# Tuning a minibinder against a helix-turn-helix protein

A tyrosine, set on a helix among lysines and arginines, marks the binding site on this helix-turn-helix domain-containing protein from Carnobacterium. All structures and binding effects described here were computed rather than measured, and may be mistaken.

Target sequence: MQQVAEWKTVKEVAAHFKVSTKTIYRWTNDRNNPLPNDRKDSIIRIDLIEADNWFKNKSLAGGKVNK

Starting minibinder, 93 residues: MSKKEIIKILKELKKITDKEINAMDKIMDEHESVSKKILNILRKLAKKKGSKEAFKEVRKVERIFDKQSEALGRILWKLFDRKYKLEDLLKAQ

Backbone model:
Amino acid sequence: MQQVAEWKTVKEVAAHFKVSTKTIYRWTNDRNNPLPNDRKDSIIRIDLIEADNWFKNKSLAGGKVNK
Amino acid sequence: MSKKEIIKILKELKKITDKEINAMDKIMDEHESVSKKILNILRKLAKKKGSKEAFKEVRKVERIFDKQSEALGRILWKLFDRKYKLEDLLKAQ
């Protein structure tokens, strides 16, 4: 299996999920289940593949049906 | 200062921090909305002029808005960091 990171900015991730950049920042700041991110040099970077996996698992959390 | 007084102060600080986070939500949404509107106008003007230099200037403005958005995001990081530290201090009481 080969997995290549697709490092994206908050703006790019917000566009991908069709949410505001504020929403992405709140997801990265969640205490218990943060959107995985790298904050080196005061710049946030997000691996889009990891973000998609995180989003999938978030939608299933708490037993609700993902629609 | 008593344990009771410390807990009250920590709870007040957390309440203020929550208000600041909510205010930042609104500021970030408004900044994004205004930035998109301005960039739409600038892109239409650049398209009408049809030059690479016009589009280059639009991209410069876009980069300024992006840096402003990133700065707001860093403020939001600090607010959440403070909120979680306050929560930890409250747990330790």

Each candidate was made from, and compared with, the best design so far, called the reference. Changes were carried forward only when a candidate became the reference.

## Helix 2 opposite target N29 and R39

The first candidate combined W77Q and Y84D, and predicted affinity decreased. Binder W77 had rested against target R39 and S42, whereas glutamine lay against Y25, R39 and I44. Binder D84 gained a salt bridge to target R31 but lost the tyrosine's hydrogen bond to the N29 backbone. On helix 1, E32 also lost its hydrogen bonds to target T21. Neither change could be blamed alone.

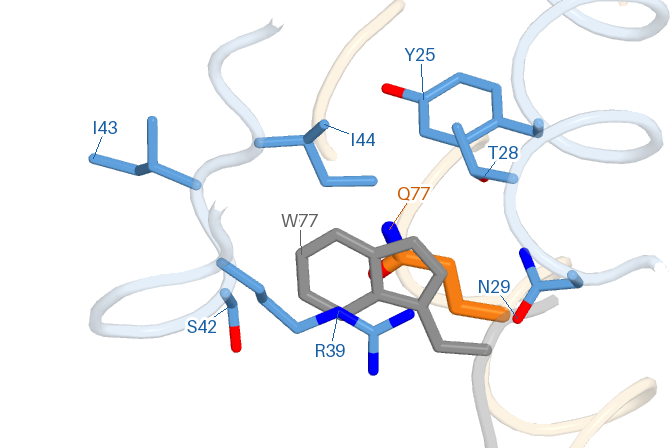
W77Q near target Y25, R39, S42 and I44, with the old side chain gray, the new one orange and target residues blue. Throughout, dashed lines are the polar contacts of just the one model drawn; only those that persist from model to model count as bonds in the text.

With D18E, V34T and W77S, predicted affinity stayed about level, and the reference was retained. Helix 1 positions 18 and 34 made no lasting target contact. Serine exchanged the tryptophan's packing for a hydrogen bond to target N29, suggesting that a polar contact could substitute for bulk.

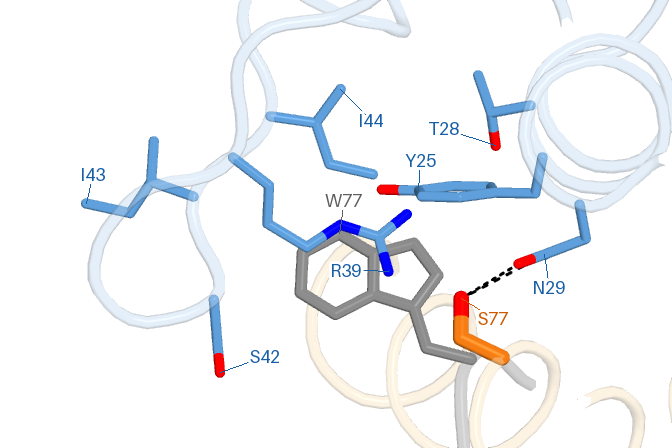
W77S with target N29, R39 and S42.

Pairing E70K with W77I was predicted to weaken binding. Binder position 70 only grazed target Y25 with either charge. Isoleucine leaned on target Y25 instead of R39 and S42 and, unlike serine, had no side-chain hydrogen bond to offer in compensation.

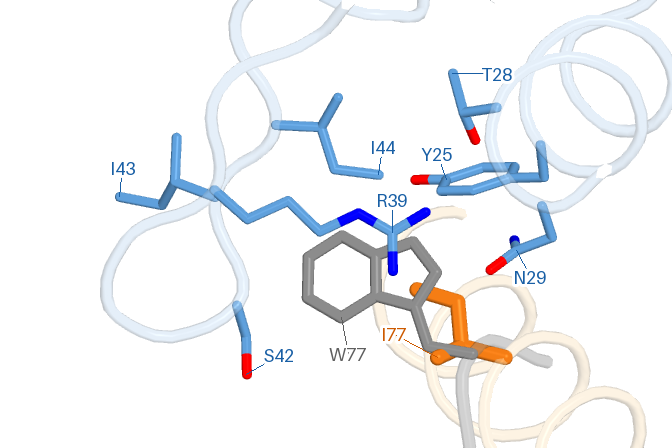
W77I beside target Y25, R39 and S42.

## Acidic residues facing the target's lysines and arginines

The modelled interface deteriorated sharply with D66E and E87Y. On helix 2, D66 had formed a salt bridge with target K11, and E87 with target R31. The candidate could not be placed reliably, so the lost charge at 87 was only a possible cause.

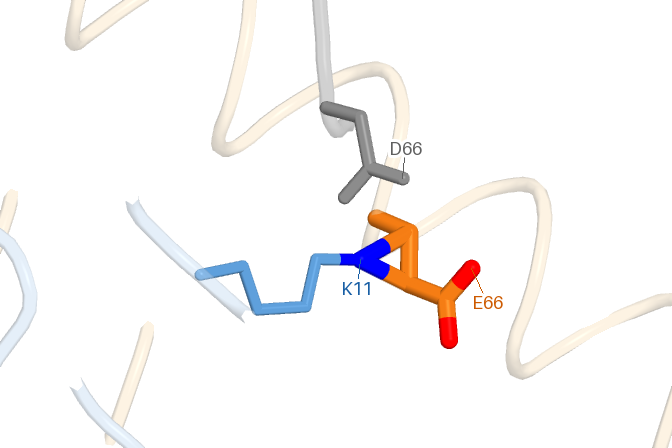
D66E opposite target K11.

D25E and K56R increased predicted affinity, and this candidate became the reference. On helix 1, E25 stayed against target K22 but gave up the aspartate's packing and salt bridge with R26, while binder D29 gained packing against K22. Position 56 had no steady contact before or after. These contacts did not clearly explain the gain.

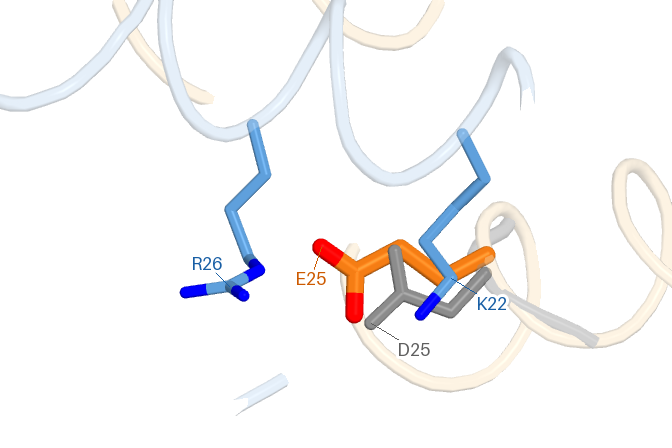
D25E with target K22 and R26.

A candidate carrying D29Q and D66E was far inferior by the score. Binder E66 preserved the salt bridge to target K11. Neutral Q29 still touched target K22 but could not pair with its charge, and binder M28 lost contact with that lysine. This pointed to position 29, without clearing D66E.

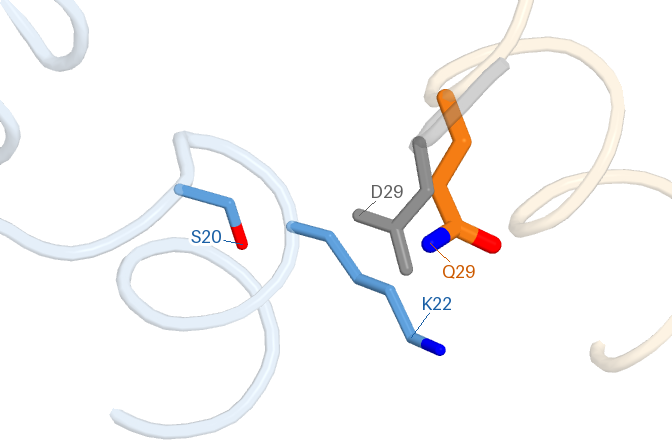
D29Q beside target S20 and K22.

## The surface around target Y25

Predicted affinity decreased steeply with D29Y and G73I. No dependable binding arrangement emerged. Tyrosine removed the charge that had paired with target K22, and isoleucine may have crowded target Y25, which the helix 2 glycine had only brushed.

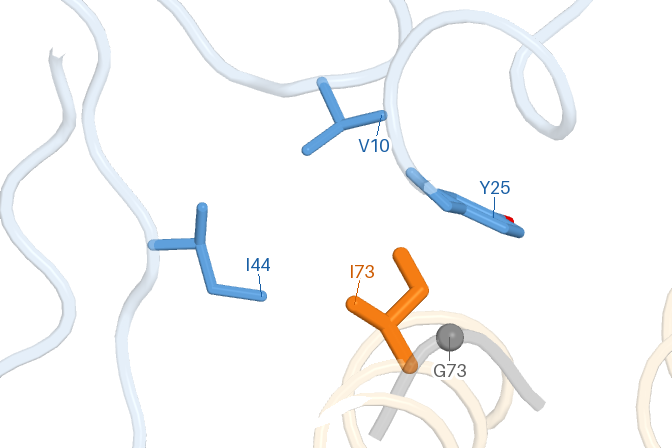
G73I near target V10, Y25 and I44.

R59E with L76Y was predicted to strengthen binding, and both entered the reference. On helix 2, L76 had scarcely reached target Y25 and N29, whereas the tyrosine settled against Y25 and R26. An aromatic ring offers a broad face to other rings and to arginine. Since position 59 made no steady contact, this packing was the likelier source of the gain.

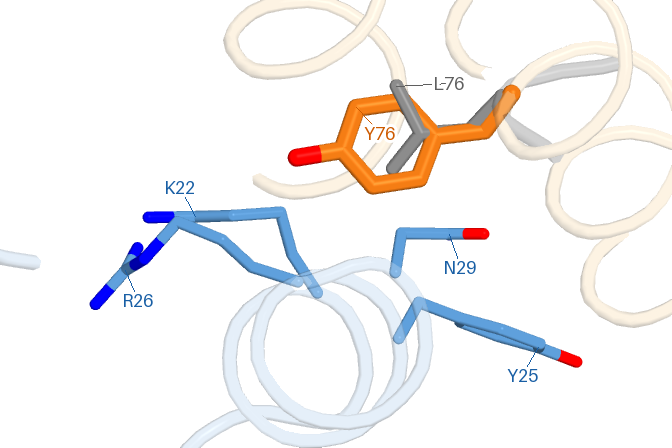
L76Y among target K22, Y25, R26 and N29.

Together, M28D, E62Q and E70I made the modelled interface deteriorate severely, leaving the binder's placement uncertain. Binder M28 had lain against target K22 and Y25, E62 had paired with target K11, and E70 had hardly made contact. A short, charged aspartate probably replaced methionine's nonpolar surface poorly, while glutamine could not keep the salt bridge.

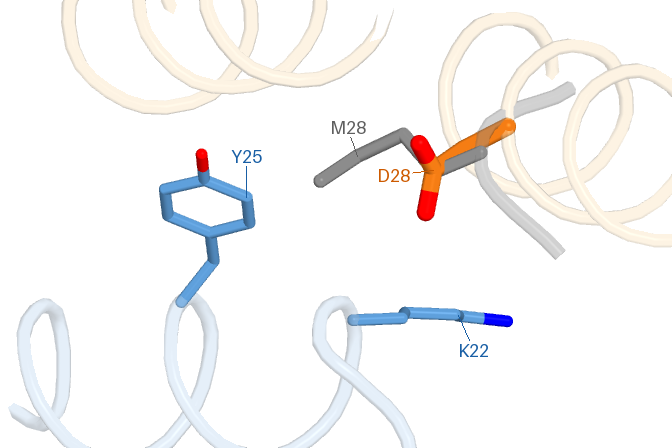
M28D with target K22 and Y25.

## Helix 1 along target S20, T21 and K22

The combination of E25Q, D29L and E32R was predicted to weaken binding greatly. It yielded no trustworthy complex. Binder E25 and D29 had met target K22, while E32 had hydrogen-bonded to the side chain and backbone of target T21. Removing these acids and adding a positive charge plausibly mismatched helix 1 with this basic surface.

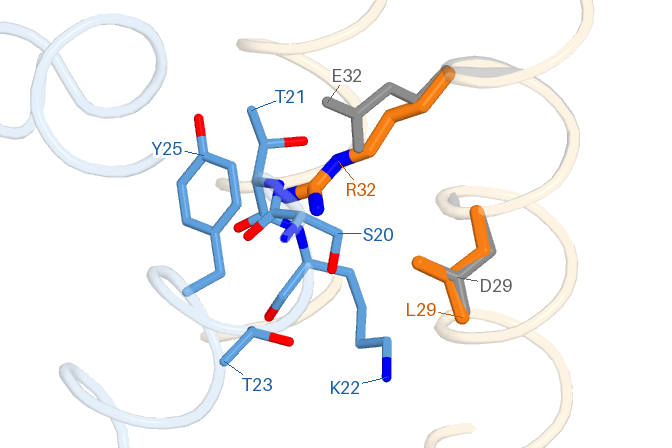
E32R and D29L, overlaid on the earlier design's pose, near target S20, T21 and K22.

D29I and E62Y brought a large decrease in predicted affinity. Isoleucine still lay against target K22, and tyrosine hydrogen-bonded to target K11, but the salt bridges made by the replaced acids were gone. Touching these lysines apparently did not substitute for matching their charge.

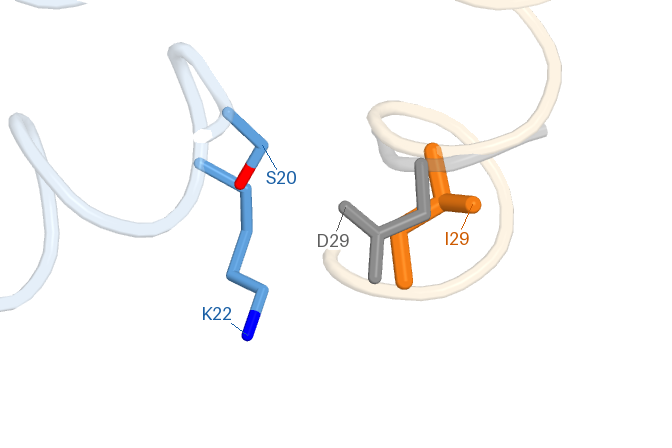
D29I next to target S20 and K22.

The candidate with E32S, R74Y and E87D was markedly inferior by the score. Binder S32 lost hold of target S20 and T21, and D87 hardly reached target R31, probably because both side chains were too short. New contacts, including binder Y74 against target D41 and a salt bridge from binder D81 to target R39, did not compensate.

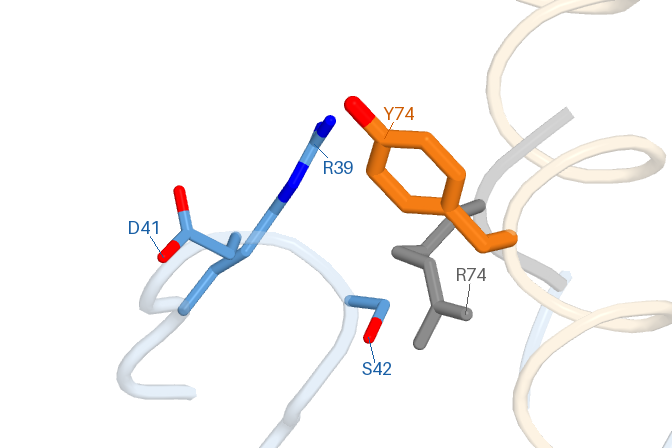
R74Y near target R39, D41 and S42.

## Across both helices, from target T21 to R39

With K36N, S69Q and W77D, the modelled interface improved, giving a new reference. Binder Q69 hydrogen-bonded to target T21, which serine had only skimmed. D77 traded tryptophan's packing for a hydrogen bond to target N29 and a salt bridge to R39, while position 36 still lacked a steady contact. Either new polar side chain at the interface could have supplied the gain.

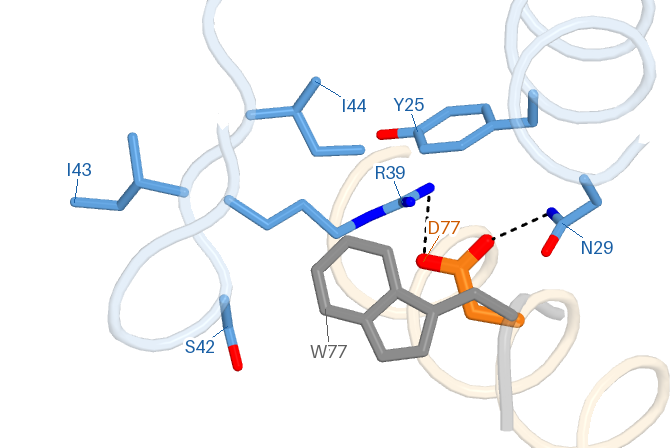
W77D among target N29, R39, S42 and I44.

Predicted affinity decreased sharply after D29R, E70I and D77T. Binder R29 set a positive charge beside target K22, losing the aspartate's salt bridge and its hydrogen bond to target S20. Binder T77 kept the hydrogen bond to target N29 but not the salt bridge to R39, and position 70 remained marginal. Poorer charge pairing was the likely explanation.

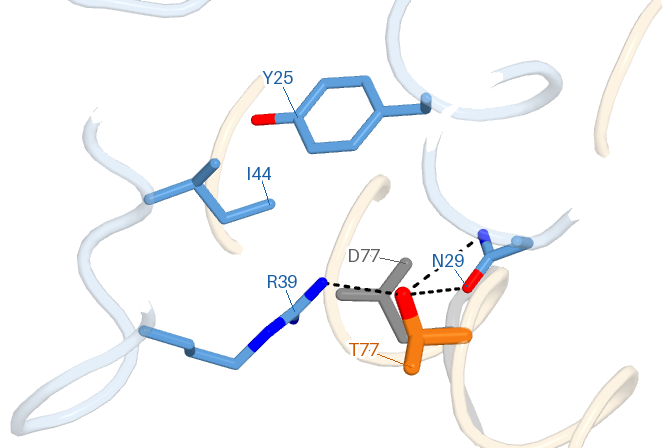
D77T with target Y25, N29, R39 and I44.

E32K and K91L were predicted to weaken binding substantially, and the binder found no reliable position. Leucine removed a positive charge near target R31, seemingly a sensible exchange. Lysine at 32, however, could not accept hydrogen bonds from target T21 as glutamate can, which may have outweighed any benefit.

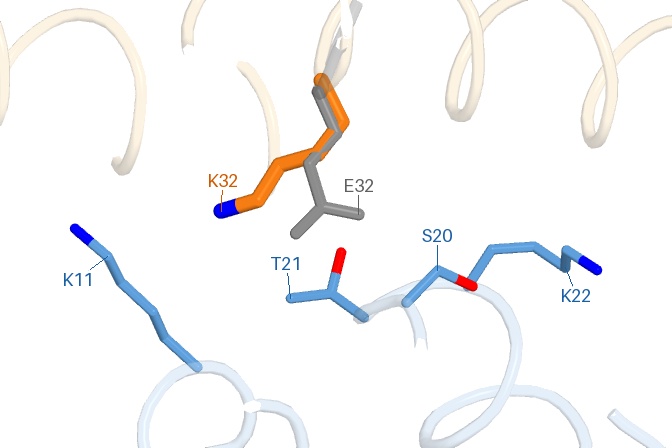
E32K, overlaid on the earlier design's pose, near target K11, S20, T21 and K22.

Combining M28I, F80I and E87D left the candidate far inferior by the score. The isoleucines kept their predecessors' target partners, K22 and Y25 for position 28 and N29 for position 80, though their branched shapes may have fitted less well. Binder D87 again fell short of a salt bridge with target R31, and a new one between binder E25 and target R26 did not offset the changes.

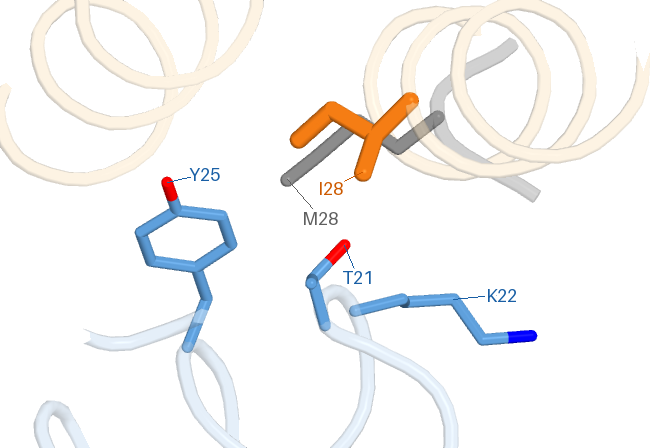
M28I beside target T21, K22 and Y25.

## What the site asks of a binder

The best design carried D25E, K36N, K56R, R59E, S69Q, L76Y and W77D. It was far superior to the start by the score, and its interface was predicted with confidence.

Final sequence: MSKKEIIKILKELKKITDKEINAMEKIMDEHESVSNKILNILRKLAKKKGSKEAFREVEKVERIFDKQQEALGRIYDKLFDRKYKLEDLLKAQ

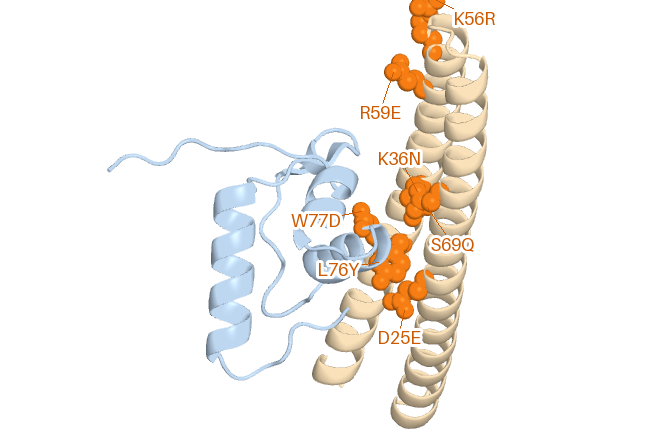
The final complex, with the target pale blue, the binder pale orange and side chains that differ from the start as orange spheres.

Because changes always came in groups, preferences at single positions remained inferences. Overall, the predictions favored acidic side chains around a patch of close packing. On binder helix 1, that meant aspartate at 29 for target K22, glutamate at 32 for target T21, and a flexible, nonpolar methionine at 28 against target K22 and Y25.

On helix 2, they favored E62 and D66 facing target K11, a glutamine at 69 reaching target T21, and an aromatic ring at 76 against target Y25 and R26. Position 77 did not need bulk, with aspartate serving both target N29 and R39. Binder F80, Y84, E87 and D88 completed the interface around target N29 and R31.

The predictions disfavored candidates that removed or reversed the charge at binder positions 29 and 32, neutralized 62, or shortened the glutamate at 87. Against this basic site, both the charge of a side chain and its reach appeared to matter.